Edits to a minibinder against a TIGR04076 family protein

Target sequence: MTETPDGDMDIYDLRVTVDRIEGRSVCGMAVGDHFELTDSAHLKLPDGQHFCVYALASVLPFLAAKQRDLAAGDWLAQDSHFACPDPEERLVMKVERTCRRRMNSADLT

Starting binder sequence: SRYAPIARRLARAVKELEAEGIKEMDEKQVDAFMERLKREAGGNSFVIYLIDIAQHQAKFNMKEDGKVSTNIVMSLINAVIEEIGLQ

This is the structural model for those sequences.
Amino acid sequence: MTETPDGDMDIYDLRVTVDRIEGRSVCGMAVGDHFELTDSAHLKLPDGQHFCVYALASVLPFLAAKQRDLAAGDWLAQDSHFACPDPEERLVMKVERTCRRRMNSADLT
Amino acid sequence: SRYAPIARRLARAVKELEAEGIKEMDEKQVDAFMERLKREAGGNSFVIYLIDIAQHQAKFNMKEDGKVSTNIVMSLINAVIEEIGLQ
Repeated sequence: MTETPDGDMDIYDLRVTVDRIEGRSVCGMAVGDHFELTDSAHLKLPDGQHFCVYALASVLPFLAAKQRDLAAGDWLAQDSHFACPDPEERLVMKVERTCRRRMNSADLT
Repeated sequence: SRYAPIARRLARAVKELEAEGIKEMDEKQVDAFMERLKREAGGNSFVIYLIDIAQHQAKFNMKEDGKVSTNIVMSLINAVIEEIGLQ
């Protein structure tokens, strides 16, 4: 039996993917563009690719909550979709929880 | 943390919303709730910005009848509370 040190918790990695663009891209985004959030706070982009900071800003407030265990009925426990507020782009992102990792709470701050 | 008092005020507002027992909210109800939360932010522009983003996401999730689940609204604000608690 593995004993959990004080402060250990399970944290999900996240993948944020552009699911659809219903208008015109104004930030050079395309469907399928993504980033990952790993190890609590490490933002990772494929091979030096870009992600629009305004699209990023529109999902950031919700990522910490999605990384945690949530009540089964919580809407954020699902693969939630988020919209960039730019009316010309109408960009929609899907946020998926991926790997579940054991981490210490001191490393999450 | 300077955010802890704000986080507590926002959490109280969410608890009060939950206690009302309203299952779905229309745009006027969402806007009124978000305006209350922005007042609770006490002029903190970062928290107000986060609430504005949550408000946009709540409206994005409205069904054809112009209503959104109260659970979605609460989930969005609880996520904002979690975010400011990390600052």

The site on the target comprised helical residues (including Ser58, Pro61, Phe62, Ala64 and Trp75), a strand (His81 to Ala83) and loop residues such as Arg68, Asp74 and Pro85. The 87-residue binder met it with helices 3 and 4. All structures and outcomes here were computed, and no binding was measured. Each mutant was compared with the parent sequence, the best design up to that point. Edits always refer to binder residues.

Mutant 1. Gln57→Trp with Ser75→Asp was predicted to weaken binding severely. In helix 3, Gln57 had hydrogen-bonded to the target backbone at Ser58 and Ala83; in helix 4, Ser75 had bonded to the target's Asp74. The model could not place the mutant reliably. Tryptophan cannot reproduce an amide's bonding, and aspartate would face a like charge, so either could have been responsible.

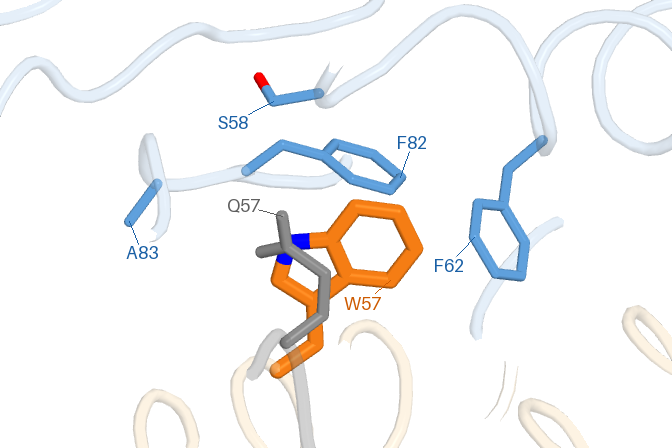
Gln57→Trp beside target Ser58, Phe62, Phe82 and Ala83, with the old side chain gray, the new one orange and target residues blue. Throughout, dashed lines are the polar contacts of just the one model drawn; the description keeps to bonds found in a majority of the models.

Mutant 2. Asn44→Asp left predicted binding about the same. This loop position had no lasting contact with the target in either form, which probably explains why the added charge mattered little. The parent was kept.

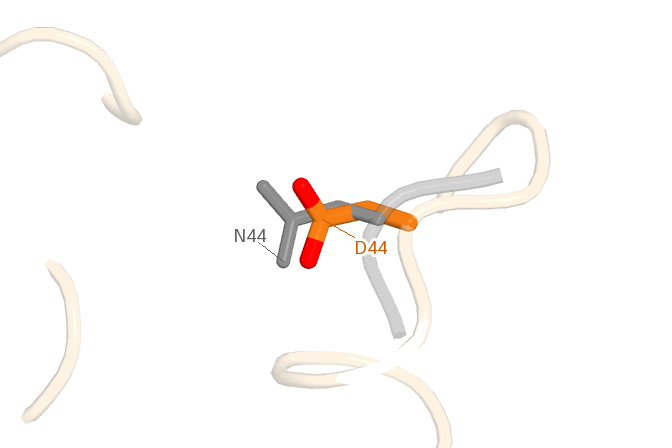
Asn44→Asp, with no target residue near enough to be drawn.

Mutant 3. Leu76→Ile, in helix 4, gave neither a better nor a poorer predicted binder and was not retained. Both isomers lay against the target's Phe62 and Trp75. Nearby contacts shifted, with binder Gln57 trading its backbone bond to target Ser58 for one to His81, to no net effect.

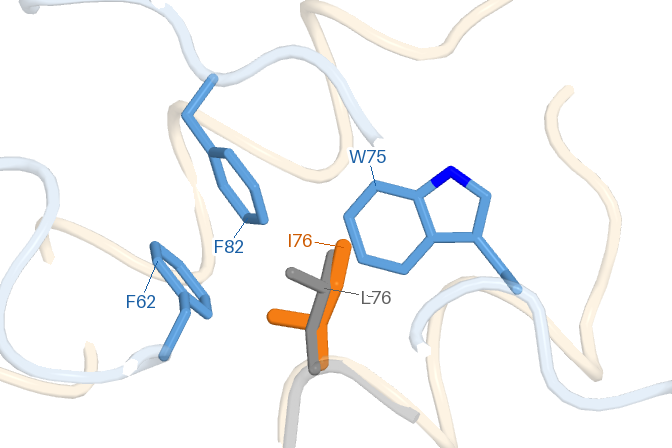
Leu76→Ile beside target Phe62, Trp75 and Phe82.

Mutant 4. With Phe60→Leu and Leu86→Glu, the binder was far less likely to bind, by the model, and had no dependable docked position. The Phe60 ring in helix 3 had covered target His81, Phe82, Ala83 and Val92, whereas Leu86 in helix 4 only grazed target Ala64 and Arg68. Losing the ring seemed the likelier cause, although the edits were not separated.

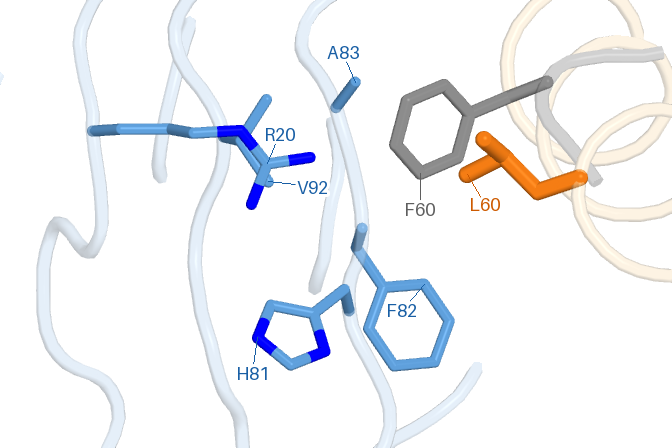
Phe60→Leu beside target Arg20, His81, Phe82, Ala83 and Val92.

Mutant 5. Leu50→Phe plus Ser75→Tyr made a much poorer predicted binder, with no trustworthy model of the complex. Leu50 in helix 3 had rested on target Pro61, and Ser75 had fitted against target Asp74, Trp75 and Leu76. Either aromatic replacement may have been too large for its space.

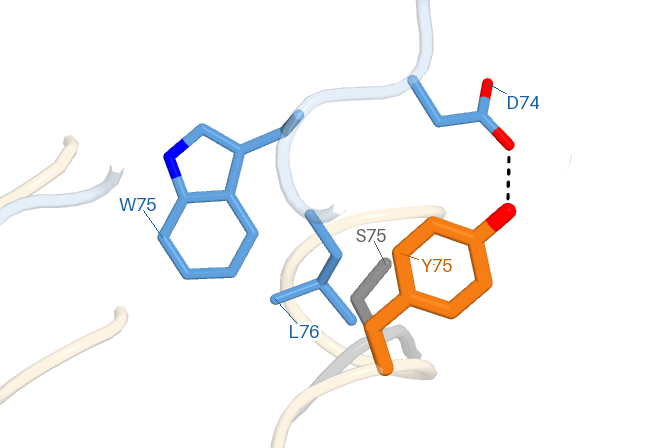
Ser75→Tyr beside target Asp74, Trp75 and Leu76.

Mutant 6. Ala79→Leu alone was predicted to weaken binding drastically, and no convincing complex emerged. The alanine's methyl group had touched the target's Phe62. Because leucine is also nonpolar, the loss pointed to size: helix 4 apparently approached the target too closely here to admit more bulk.

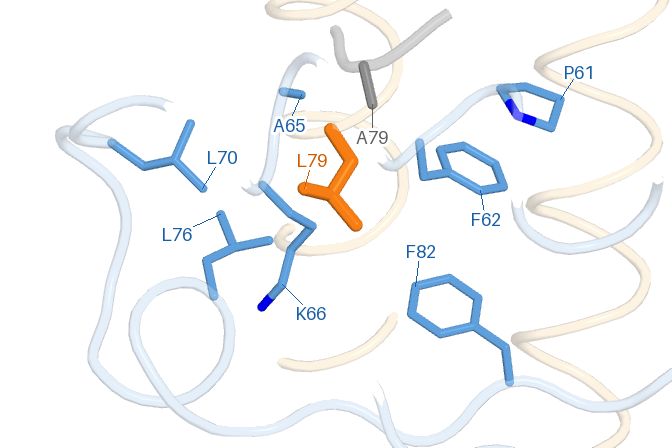
Ala79→Leu among target residues including Pro61, Phe62, Ala65 and Leu76.

Mutant 7. Combining Phe60→Val, Val80→Trp and Glu83→Thr left the design much less likely to bind, by the model, which found no reliable arrangement. The edits removed the ring covering the target strand, added bulk where helix 4 had skimmed target Pro61 and Phe62, and shortened another side chain touching that proline. Their separate effects were unknown.

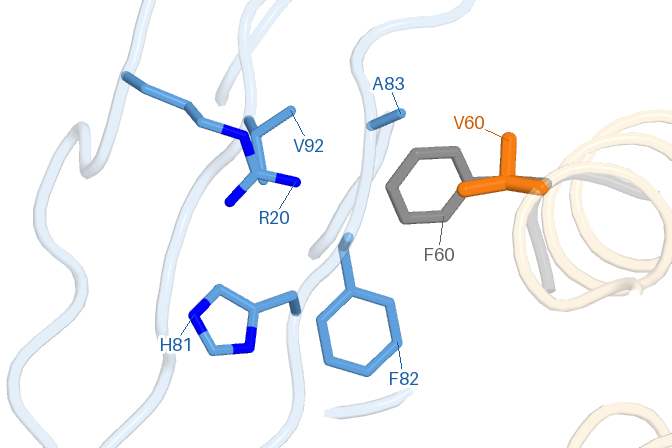
Phe60→Val beside target Arg20, His81, Phe82, Ala83 and Val92.

Mutant 8. Asn44→Asp, His56→Phe and Glu83→Tyr together were predicted to strengthen binding, and this became the parent sequence. In helix 3, Phe56 kept the histidine's contacts with target Ala83 and Pro85 and added Cys84. In helix 4, Tyr83 reached target Leu60 as well as Pro61, although binder Ile53 lost touch with that proline. Asp44 remained clear of the target and had been neutral alone, so the gain probably came from one or both new rings covering more nonpolar surface.

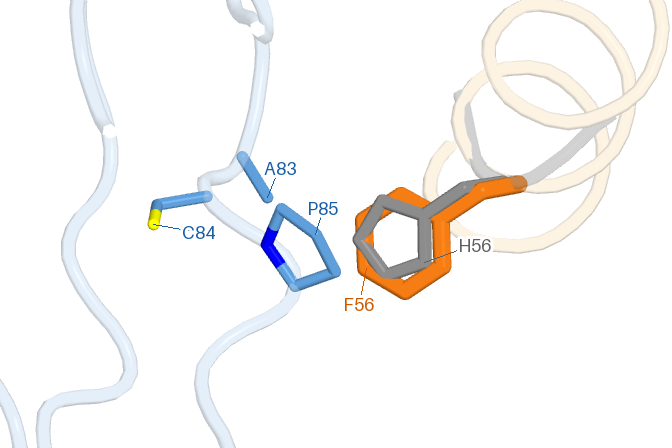
His56→Phe beside target Ala83, Cys84 and Pro85.

Mutant 9. Asn61→Gln, in helix 3, produced a better predicted binder and was carried forward. The glutamine preserved the contact with target Trp75 and added a hydrogen bond to the backbone of target His81. One extra methylene group apparently brought the amide within reach of the strand.

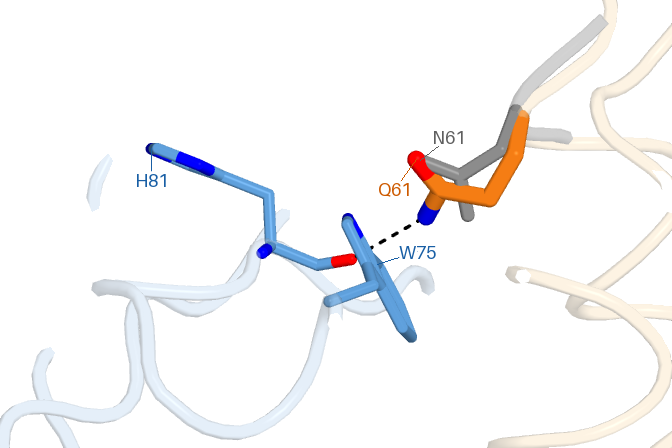
Asn61→Gln beside target Trp75 and His81.

Mutant 10. With Leu50→Val and Glu82→Ile, the design was more likely to bind, by the model, and replaced the parent. Val50 still touched target Pro61. In helix 4, Ile82 gave up the glutamate's salt bridge to target Arg68 but lay against Ala64, Ala65 and Arg68 itself. Binder Ser75 also gained a bond to the backbone of target Trp75. Nonpolar packing may have outweighed the ion pair, though neither edit was tested alone.

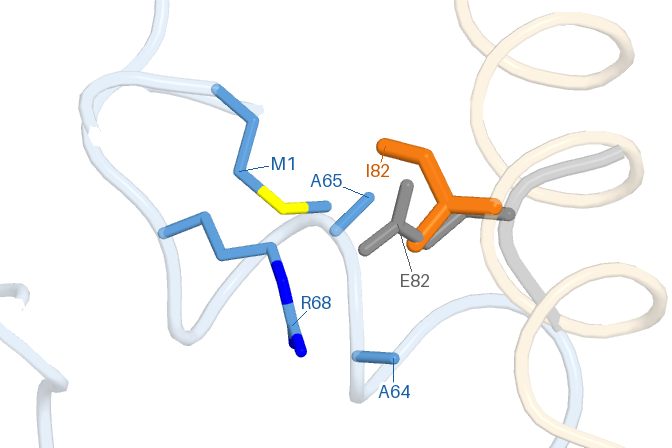
Glu82→Ile beside target Met1, Ala64, Ala65 and Arg68.

Mutant 11. Phe56→Val with Leu76→Trp was predicted to weaken binding greatly. Of the three target residues under Phe56, valine reached only Pro85. Trp76 still met target Phe62 and Trp75, but binder Gln57 and Ser75 each lost a hydrogen bond to the target backbone. Reduced coverage at 56, crowding at 76, or both could account for this.

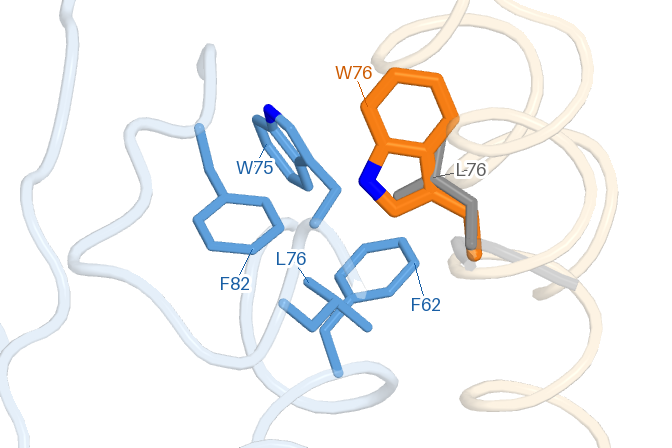
Leu76→Trp beside target Phe62, Trp75, Leu76 and Phe82.

Mutant 12. Ile72→Val and Leu76→Met, both in helix 4, made little difference to predicted binding, and the parent stood. Val72 stayed on target Trp75, and Met76 on target Phe62 and Trp75. Binder Ser75 lost its backbone bond and its contact with target Leu76 at no evident net cost. This aromatic patch seemed to accept various medium-sized nonpolar side chains.

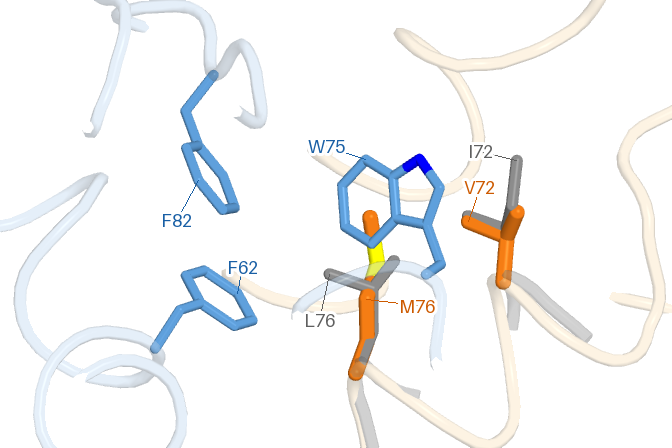
Leu76→Met and Ile72→Val beside target Phe62, Trp75 and Phe82.

Mutant 13. Phe60→Leu, Ile72→Leu and Ala79→Asp yielded a far poorer predicted binder. Leu72 maintained contact with target Trp75, but Leu60 held only Ala83 of the ring's four target partners. Asp79 left target Phe62 and set a charge against the nonpolar Ala65 and Leu76. Binder Gln57 and Ser75 each lost a backbone bond too. The edits at 60 and 79 were both plausible causes.

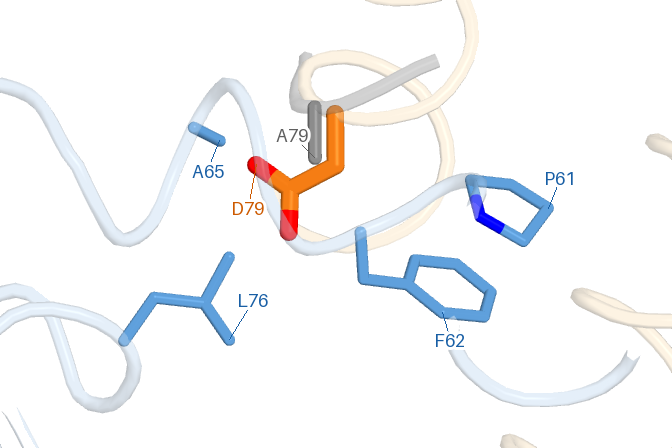
Ala79→Asp beside target Pro61, Phe62, Ala65 and Leu76.

Mutant 14. Phe60→Asn with Val80→Ala was less likely to bind, by the model. Asn60 touched only target Ala83, and Ala80 retained just a glancing contact with target Pro61. Since Val80 had been marginal to the interface, uncovering the strand was the more probable explanation. The contacts did not show why this loss was milder than in earlier mutants lacking Phe60.

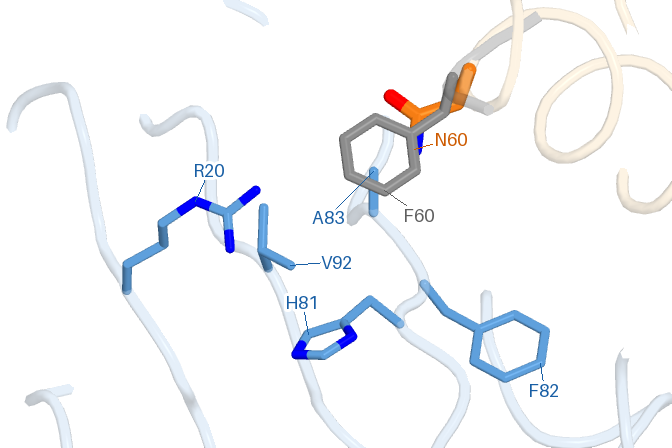
Phe60→Asn beside target Arg20, His81, Phe82, Ala83 and Val92.

Mutant 15. Phe60→Leu paired with Ser75→Tyr was predicted to weaken binding sharply. Leucine again reached only target Ala83. Tyr75 lay against target Asp74, Trp75 and Leu76 but made neither of the serine's hydrogen bonds, so both interface helices had lost interactions.

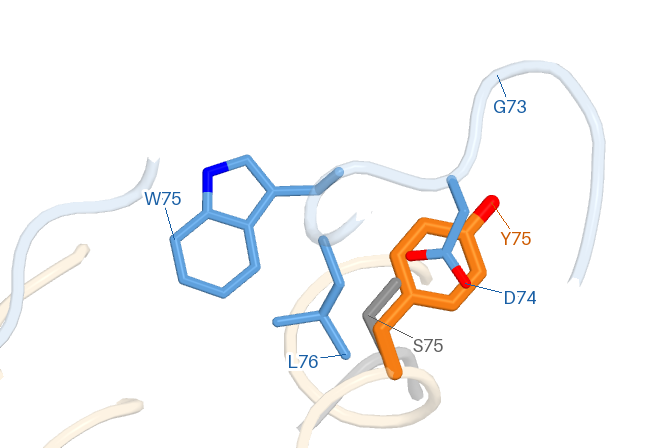
Ser75→Tyr beside target Gly73, Asp74, Trp75 and Leu76.

Mutant 16. Leu76→Met, Ala79→Phe and Leu86→Glu gave a much poorer predicted binder. This was despite a new salt bridge from Glu86 to target Arg68, and Phe79 touching target Ala65, Leu70 and Leu76 in addition to Phe62. Binder Ser75 lost its hold on target Trp75 and Leu76. Met76 had been tolerated in mutant 12, so, in line with mutant 6, bulk at 79 may have wedged helix 4 away.

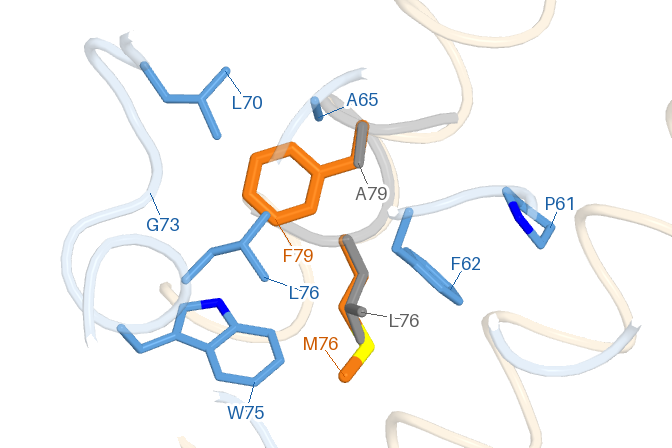
Ala79→Phe and Leu76→Met among target residues including Phe62, Ala65, Leu70, Trp75 and Leu76.

Mutant 17. Val80→Thr had no appreciable effect on predicted binding and was not adopted. Threonine resembles valine in shape and likewise only brushed target Pro61 and Phe62, suggesting that a hydroxyl cost little at this edge.

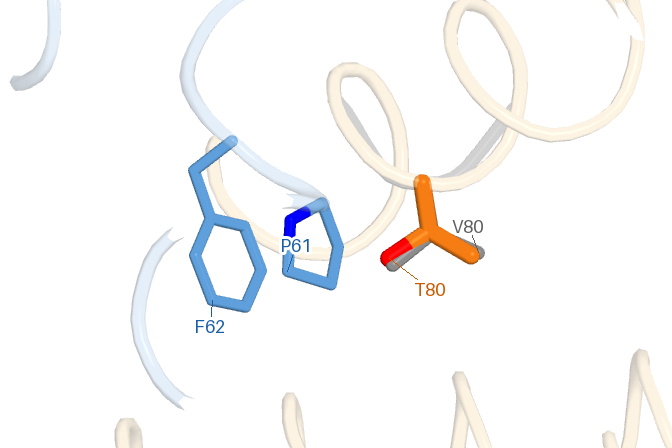
Val80→Thr beside target Pro61 and Phe62.

Mutant 18. Ser75→Tyr alone was predicted to weaken binding. The ring stayed against target Asp74, Trp75 and Leu76, but the hydrogen bonds to Asp74 and the Trp75 backbone disappeared, probably because the hydroxyl now sat too far out. Mutant 15, from the same parent, had fared worse, implying an additional cost from Phe60→Leu.

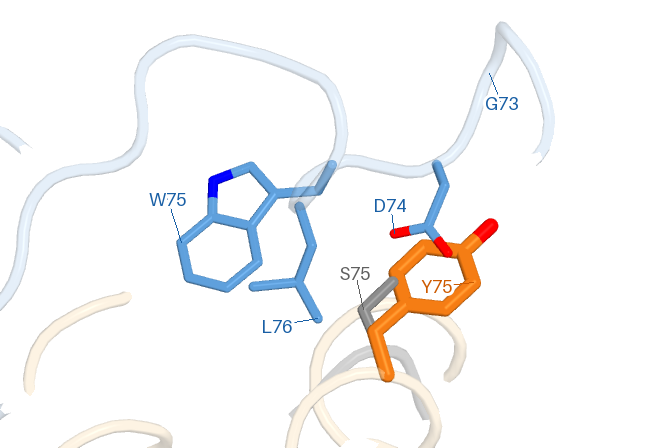
Ser75→Tyr as a single edit, beside target Gly73, Asp74, Trp75 and Leu76.

The best design was mutant 10, which carried Asn44→Asp, Leu50→Val, His56→Phe, Asn61→Gln, Glu82→Ile and Glu83→Tyr. It was a far better predicted binder than the starting design, and its interface was modelled with confidence.

Final binder sequence: SRYAPIARRLARAVKELEAEGIKEMDEKQVDAFMERLKREAGGDSFVIYVIDIAQFQAKFQMKEDGKVSTNIVMSLINAVIIYIGLQ

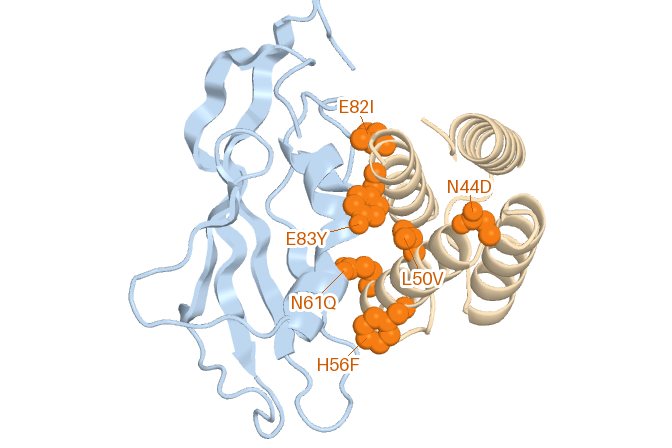
The final complex, with the target pale blue, the binder pale orange and side chains that differ from the start as orange spheres.

Against this target, the predictions favored broad nonpolar coverage secured by a few hydrogen bonds. On binder helix 3, they favored phenylalanine at 60, over target His81 to Ala83 and Val92, and glutamine at 61 to reach the target's His81 backbone. Gln57 bonded to the target backbone at Ser58 and Ala83, although it was never edited alone. On helix 4, they favored serine at 75 beside target Asp74, alanine at 79 against target Phe62, and medium-sized nonpolar residues at 72 and 76 on target Trp75. Phe56 with Tyr83, and Val50 with Ile82, were supported only in combination.

The predictions disfavored enlarging binder position 79, replacing Ser75 with a bulky ring, and shrinking Phe60. Charge at 75 or 79 and tryptophan at 57, 76 or 80 appeared only in much poorer predicted binders, always alongside other edits. A salt bridge to target Arg68 appeared dispensable, and extra contacts were no guarantee of stronger predicted binding where a close fit or a hydrogen bond was lost.